On bacterial ribonuclease H, the nanobody studied here covers a patch formed by one face of a helix, the loop leading into it and the neighbouring strands. All structures and binding outcomes described below are computed predictions, not measurements.

The target sequence is: MNSDNTWSALRKDVYIYTDGGCHGNPGPGAWAALLRWQGQEKGFSGFDPQTTNNRMELMAAIHGLGQLKRPMTVHLYSDSQYVVKGMTSYIADWRCNNWQTAVKKKIKNLDLWQELDRLNQKHHVTWHWVRGHDGHLENEYVDGLVQKTIKTHLDKATSSSHVIL

The starting binder is: QVKLEESGGGSVQAGGSLRLSCAASGHISSIHVMGWFRQVPGKEREGVARINSVSGSTWYADSVRDRFTISQDNAKNTVYLQMNSLKLEDTAIYYCTLLAALRDDGNLLIRVWGQGTQVTVSS

Modelled complex:
Amino acid sequence: MNSDNTWSALRKDVYIYTDGGCHGNPGPGAWAALLRWQGQEKGFSGFDPQTTNNRMELMAAIHGLGQLKRPMTVHLYSDSQYVVKGMTSYIADWRCNNWQTAVKKKIKNLDLWQELDRLNQKHHVTWHWVRGHDGHLENEYVDGLVQKTIKTHLDKATSSSHVIL
Amino acid sequence: QVKLEESGGGSVQAGGSLRLSCAASGHISSIHVMGWFRQVPGKEREGVARINSVSGSTWYADSVRDRFTISQDNAKNTVYLQMNSLKLEDTAIYYCTLLAALRDDGNLLIRVWGQGTQVTVSS
């Protein structure tokens, strides 16, 4: 009687759904990713006490792709135009221009862009931009995981050894 | 282990209303998404509405926006779909679905589908 997701056992592609956010910008934040492969789905998240929305969106994609042990065909879904446009429209020019803006400063979040570019080149990744209204249950799940991850870590900070009056 | 039970389907004339319910039995984590898909025979399932257990955030397909309302009762692990101003094209089998962590501290997820409930809209 098991109605588990058996149709995915016939697919070799990996599906990754990402989200990131923070309270304040900058402020405490989290990233989350959901990976689906061969009928199995796994969620991952992490907390950063002082970060930005864009850094957490990049981190979600980095950690999502970073779970893969070998080159894979990947469909990655993000609601971040920053991440998706960066990877699909700007990354080649950034490489050619020594990762600089028009005013000869390094692009923001260079450390994360370089790592994401490395992972993108390791795998065959199709980047899908999704509006937050596009009906992917998986993107809604990772949004909830981000919010819970932030709340859990903030609650630990206020209720544990960090609370001194 | 986790099962979904849908109810509230049936037949109604165009312009009428129906209310679907979906109750999850078994243990589910506080982080989950529940929602409704529908399927017309011969077509792929399409998303209708979903709700996030953590934020209460909702989403609706454009074809049902302003006519359908999803809500939740987390104490009962139940979601409701209020369907107003029903149209002939709303005729379909409606499936409840759940995506949740298997354990509160684990990263393995489960995806559960209900058996479906028929909604038929006639002129």

Residues are numbered sequentially along each chain, not by an antibody scheme, and CDR1 to CDR3 are the binder's variable loops. Each mutant is made from the baseline, the best design so far. Its edits are carried forward only if it becomes the new baseline.

What happens on changing binder leucine 99 to lysine, when this CDR3 leucine rests against Leu137, Glu138 and Tyr141 of the target helix?

The mutant is predicted to bind far more weakly than the starting design. It cannot be placed reliably on the target, so its contacts are unknown. Burying a charge beside target Leu137 and Tyr141 probably costs more than pairing with Glu138 could repay.

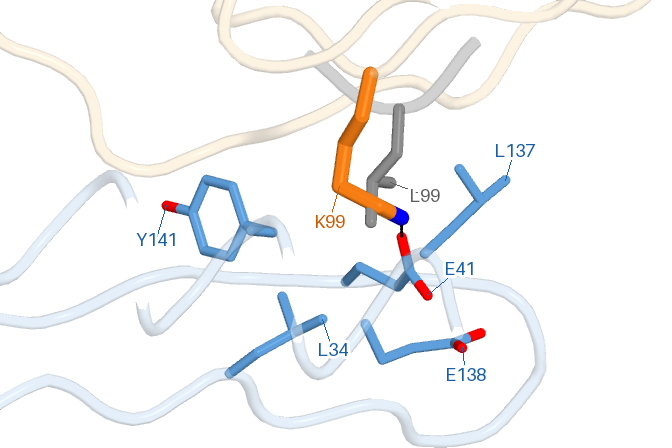
Binder leucine 99 to lysine is shown with the old side chain gray, the new one orange and target residues, including Leu137, Glu138 and Tyr141, blue. The close-ups each come from a single predicted structure, whose polar contacts are dashed; the text counts only contacts that most of the models share.

Binder Leu109, in CDR3, touches target Leu34, Glu41, Lys42 and Tyr141 and shares a backbone hydrogen bond with Glu41. How does the edit leucine 109 to valine fare?

Predicted binding is tighter, and this mutant becomes the baseline. Valine keeps the same neighbours without the backbone bond. Binder Ser30 gains a hydrogen bond to target Lys148, and binder Ala101 and Gly106 reach target Tyr141, although target Glu140 loses a salt bridge and a hydrogen bond. The shorter side chain may let CDR3 settle closer to the helix.

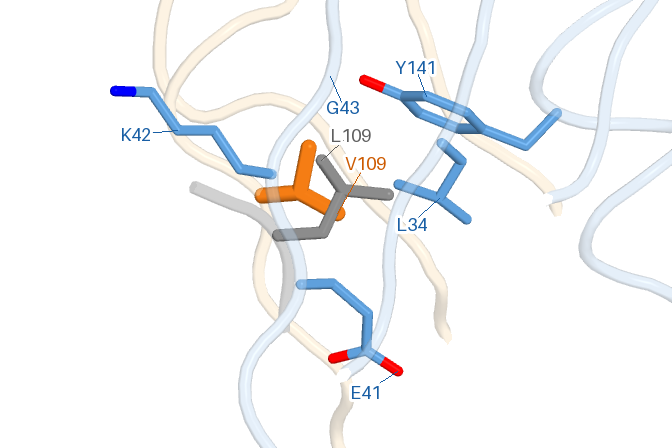
Binder leucine 109 to valine is shown among target Leu34, Glu41, Lys42, Gly43 and Tyr141.

What follows from pairing binder threonine 58 to arginine with aspartate 104 to tyrosine? Thr58, in CDR2, only grazes target His133, as Asp104, in CDR3, does target Lys148.

This mutant is predicted to bind more weakly. Arg58 finds no lasting partner, and Tyr104 stays marginal. Binder Trp113 picks up target Trp7, while binder Ala101 leaves target Tyr141. Neither larger side chain seems to add anything useful, but their effects cannot be separated.

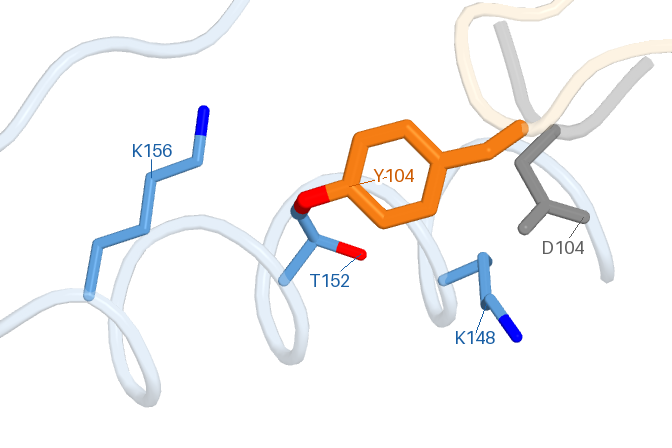
Binder aspartate 104 to tyrosine appears with target Lys148, Thr152 and Lys156.

Binder His32 lies in CDR1 and makes no consistent contact with the target. What is the effect of changing histidine 32 to tyrosine?

The mutant is predicted to bind more tightly, so Tyr32 joins Val109 in the baseline. The tyrosine has no consistent target contact either, and binder Ile31 loses touch with target Leu145. The contacts do not explain the gain.

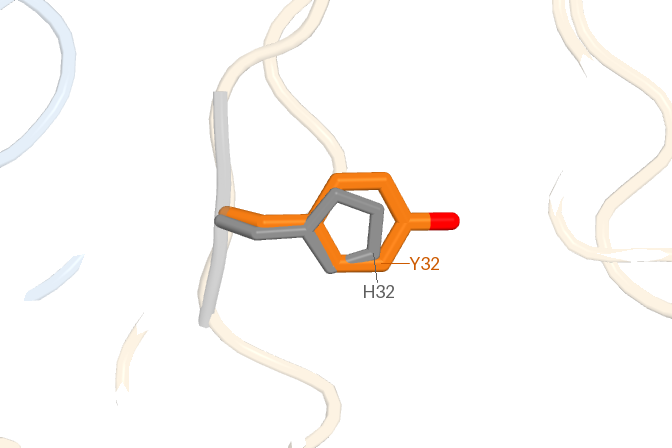
Binder histidine 32 to tyrosine is shown with no target residue near enough to draw.

In CDR3, binder Asn107 forms a backbone hydrogen bond with Gly43 on a target strand. How does asparagine 107 to leucine compare with the baseline?

Much weaker binding is predicted. Leucine keeps the bond and adds contact with target Gly43 and Phe44. Across the interface, however, binder Tyr32 moves onto the helix, binder Ile31 loses target Tyr141 and Lys148, and binder Ala101 also loses Tyr141. That rearrangement may outweigh the local gain.

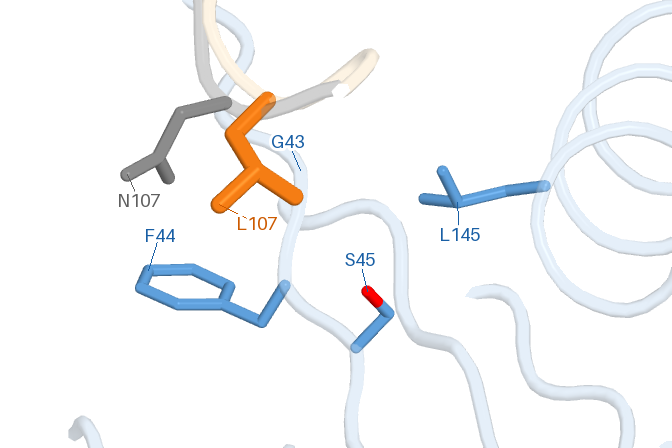
Binder asparagine 107 to leucine is drawn with target Gly43, Phe44, Ser45 and Leu145.

What comes of changing binder alanine 100 to arginine, at a CDR3 position that just brushes target Tyr141?

The mutant is expected to bind far more weakly, and no trustworthy arrangement of the complex emerges. A plausible reading is that a long, charged side chain is hard to accommodate between binder Leu99 and Ala101, which both lie against target Tyr141.

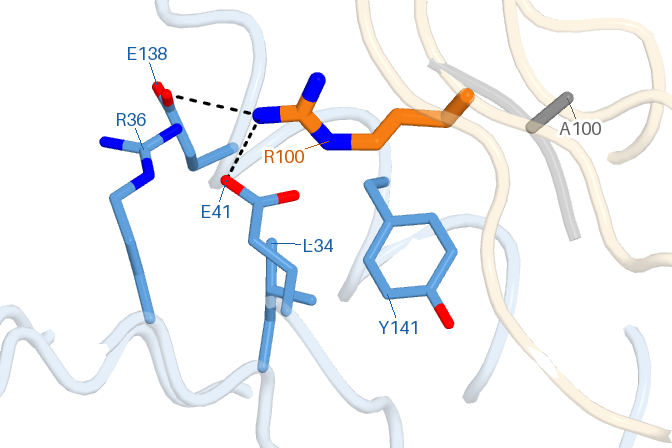
Binder alanine 100 to arginine is shown with target Leu34, Arg36, Glu41, Glu138 and Tyr141.

Suppose binder serine 30 to asparagine accompanies alanine 100 to arginine. Ser30, in CDR1, hydrogen bonds to target Lys148, and Ala100 sits at the edge of target Tyr141. What is the result?

Predicted binding is far weaker than for the baseline, with no dependable structure to inspect. Since the arginine alone gives a similar result, it is probably sufficient here, and the effect of Asn30 remains unknown.

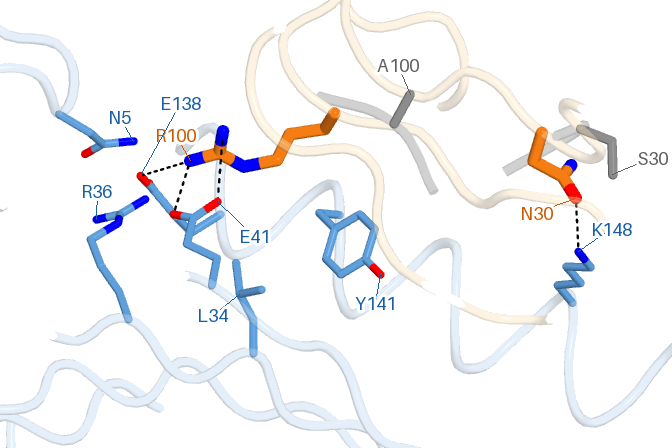
Binder alanine 100 to arginine and serine 30 to asparagine appear with target residues including Glu138, Tyr141 and Lys148.

How does the binder respond to alanine 100 to arginine together with asparagine 107 to leucine, replacing one residue that skims target Tyr141 and another whose backbone bonds to target Gly43?

It is predicted to bind much more weakly, and its position on the target is uncertain. Each edit is unfavourable alone, and nothing suggests that either compensates for the other.

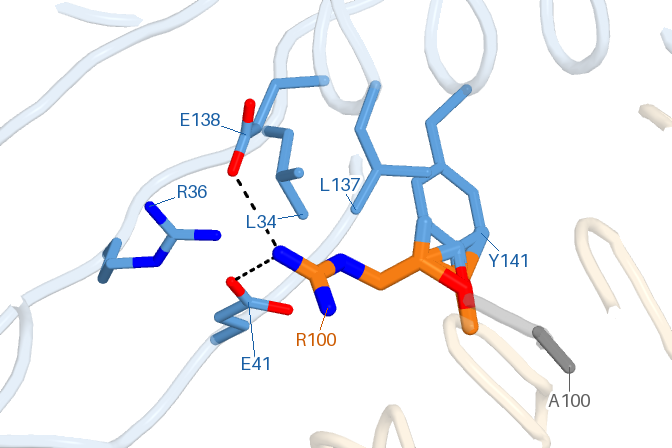
Binder alanine 100 to arginine is drawn with target residues including Leu137, Glu138 and Tyr141.

In CDR2, binder Arg50 lies against target Leu137 and Glu140, while binder Ser55 has a glancing contact with target Gln147. What do arginine 50 to tyrosine and serine 55 to alanine do together?

Predicted binding is essentially unchanged, and the baseline stays. Tyr50 keeps target Leu137 and trades Glu140 for contact with Gly135, including a hydrogen bond to its backbone. Ala55 has no regular partner, and binder Ala101 loses target Tyr141. The gains and losses may roughly cancel.

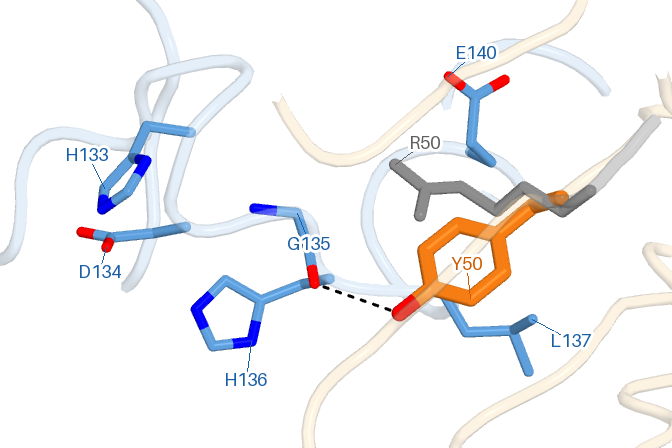
Binder arginine 50 to tyrosine is shown with target residues including Gly135, Leu137 and Glu140.

What about binder asparagine 52 to glutamate combined with valine 109 to leucine? Asn52, in CDR2, hydrogen bonds to the backbone of target Glu140, and Val109 meets target Leu34, Glu41 and Tyr141.

The pair is predicted to weaken binding. Glu52 touches target Gly144 but loses the hydrogen bond and sits near the negative charge of target Asp143. Leu109 keeps valine's neighbours and adds target Lys42. Charge repulsion is a likely contributor, though undoing the earlier favourable edit at 109 may matter too.

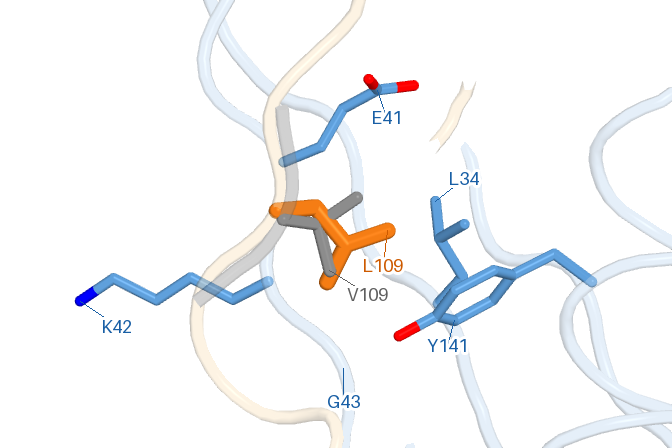
Binder valine 109 to leucine appears among target Leu34, Glu41, Lys42, Gly43 and Tyr141.

Binder Ile31, in CDR1, leans on target Tyr141 and Lys148. Where does isoleucine 31 to asparagine leave the design?

It is predicted to bind more weakly. Asn31 touches target Tyr141 and Gly144, while target Lys148 gains a hydrogen bond with binder Ser29 and a salt bridge with binder Asp104. These polar contacts, which compete with water, apparently do not replace isoleucine's nonpolar cover over the helix.

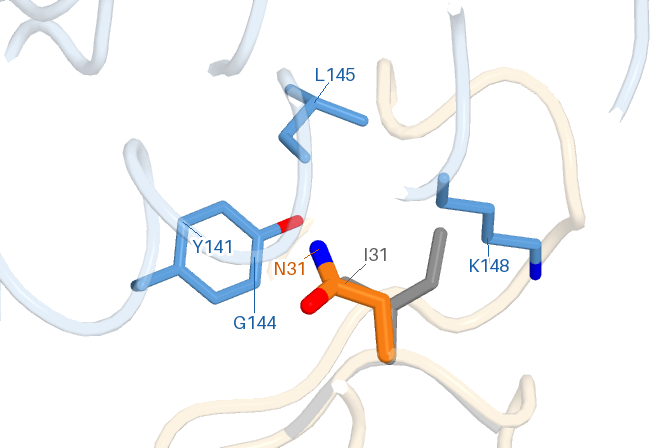
Binder isoleucine 31 to asparagine is drawn with target Tyr141, Gly144, Leu145 and Lys148.

In CDR3, binder Asn107 holds target Gly43 backbone to backbone, and binder Ile110 has no lasting target contact. What happens with asparagine 107 to phenylalanine plus isoleucine 110 to glutamate?

Tighter binding is predicted, and both edits enter the baseline. Phe107 retains the backbone bond and lies against target Lys42 and Phe44, and binder Gly106 adds its own backbone bond to target Gly43. Glu110 has no regular target partner. A flat ring may suit this strand better than branched leucine does, but the gain cannot be assigned to either edit alone.

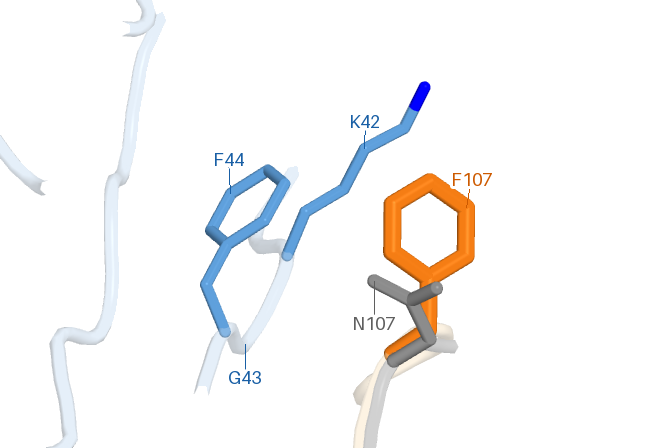
Binder asparagine 107 to phenylalanine is shown with target Lys42, Gly43 and Phe44.

How do binder tryptophan 59 to leucine and glycine 106 to glutamate fare together? Trp59, in CDR2, covers target His133 and Gly135 and hydrogen bonds to the His133 backbone. Gly106, in CDR3, bonds through its backbone to target Gly43 and Tyr141.

The mutant is predicted to bind far more weakly. Leu59 hardly reaches the target loop, Glu106 loses glycine's bonds, and binder Ala101 and Phe107 lose target Tyr141 and Lys42, respectively. Leucine lacks tryptophan's breadth and hydrogen bond donor, and glutamate may resist a backbone shape that glycine allows. Either edit or both could be responsible.

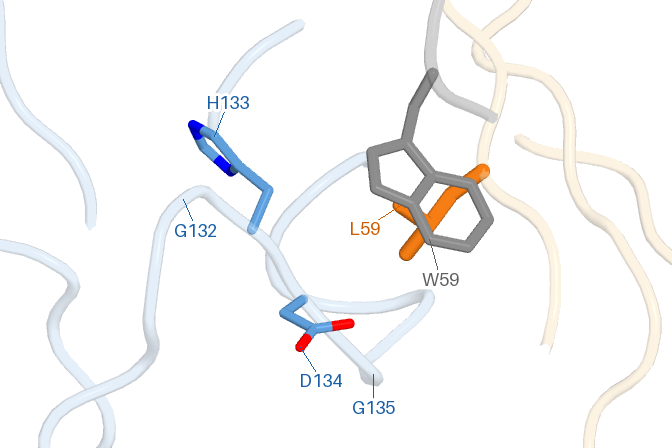
Binder tryptophan 59 to leucine appears beside target Gly132, His133, Asp134 and Gly135.

With Phe107 and Glu110 now in the binder, Ala100 still only brushes target Tyr141. What does alanine 100 to arginine do in this setting?

Binding is predicted to be weaker. Arg100 makes only slight contact with Tyr141, and the binder shifts. Its Arg50 and Asn52 lose target Glu140 and its Val54 loses target Gly144, while its Glu44 reaches target Thr6, Ser8 and Arg11. As before, arginine here seems to disturb how the binder sits.

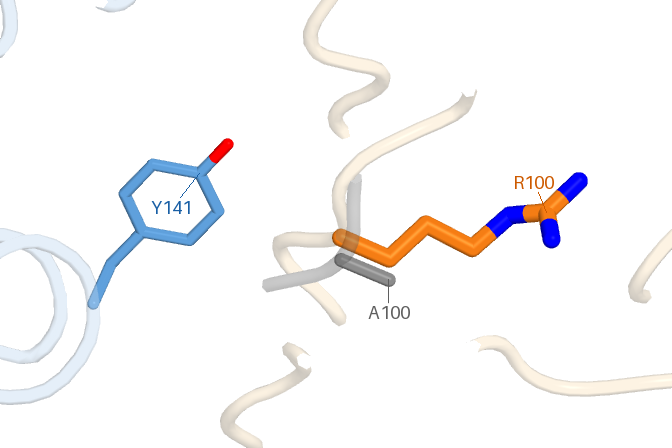
Binder alanine 100 to arginine is shown next to target Tyr141.

Binder Leu108, in CDR3, has no persistent target contact in the baseline. What follows from leucine 108 to proline?

The mutant is expected to bind more weakly. Pro108 has no persistent contact either. Binder Phe107 gains contact with target Gly43, but binder Phe37 and Thr97 lose target Leu137, and binder Ala101 loses target Tyr141. Proline's restricted backbone may reshape CDR3, with effects well beyond the edited position.

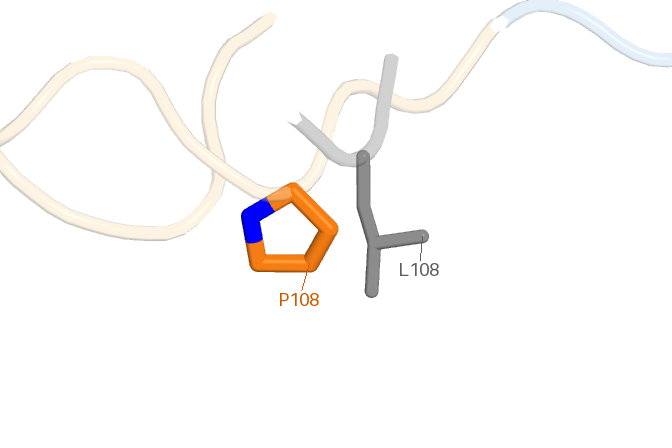
Binder leucine 108 to proline is shown without target residues, none being close enough to draw.

Binder Phe107 rests on target Lys42 and Phe44, with a backbone bond to Gly43. What is the effect of phenylalanine 107 to tyrosine?

This mutant is predicted to bind about as tightly as the baseline, which is retained. Tyr107 preserves those contacts and adds a hydrogen bond to target Lys42. The shared ring probably matters more than the hydroxyl, whose new bond may merely replace one with water.

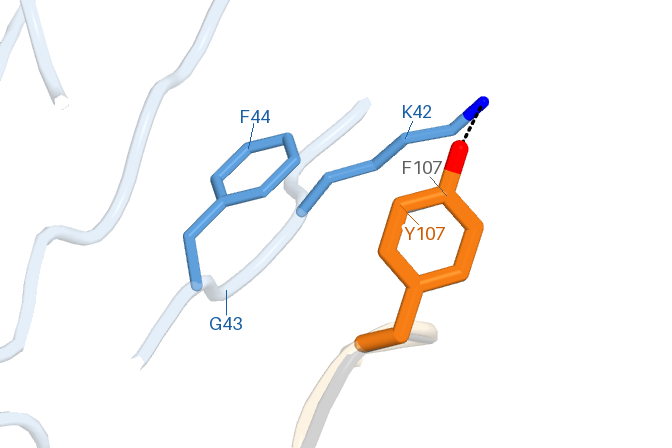
Binder phenylalanine 107 to tyrosine is drawn with target Lys42, Gly43 and Phe44.

The best design overall carries histidine 32 to tyrosine, asparagine 107 to phenylalanine, leucine 109 to valine and isoleucine 110 to glutamate. It is predicted to bind far more tightly than the start, with a confidently modelled interface.

Its sequence is: QVKLEESGGGSVQAGGSLRLSCAASGHISSIYVMGWFRQVPGKEREGVARINSVSGSTWYADSVRDRFTISQDNAKNTVYLQMNSLKLEDTAIYYCTLLAALRDDGFLVERVWGQGTQVTVSS

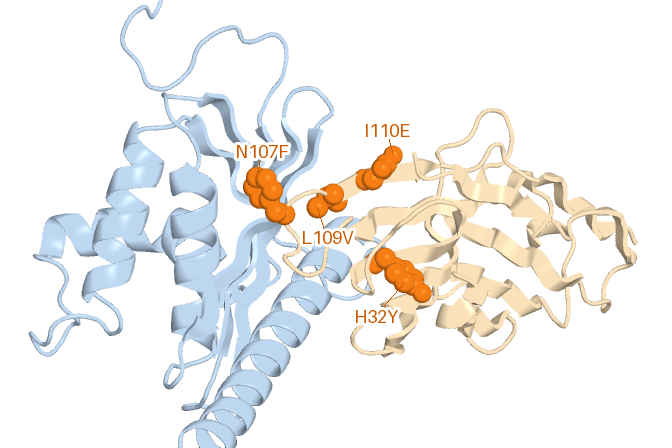
The whole final complex is shown with the target pale blue, the binder pale orange and the side chains that differ from the start as orange spheres.

Against this target, the predictions favor a nonpolar centre over Leu137 and Tyr141 of the helix, supplied by binder Ile31, Val33, Phe37, Leu99 and Ala101. At the target strands they favor compact valine at binder position 109 and an aromatic ring at 107, tested only alongside Glu110, with the backbones of 106 and 107 bonding to target Gly43. Binder Tyr32 is also preferred, for no evident reason.

Around that centre, the favored design keeps binder Trp59 on the target loop, hydrogen bonds from binder Ser30 and Asn52 to target Lys148 and Glu140, and salt bridges from binder Arg111 to target Glu41 and Glu138. Binder position 50 appears to accept arginine or tyrosine. The predictions argue against giving the binder lysine at 99, arginine at 100, asparagine at 31, leucine at 107 or proline at 108. Less certainly, because the edits come in pairs, they discourage placing a negative charge near target Asp143 or giving up binder Trp59 and Gly106.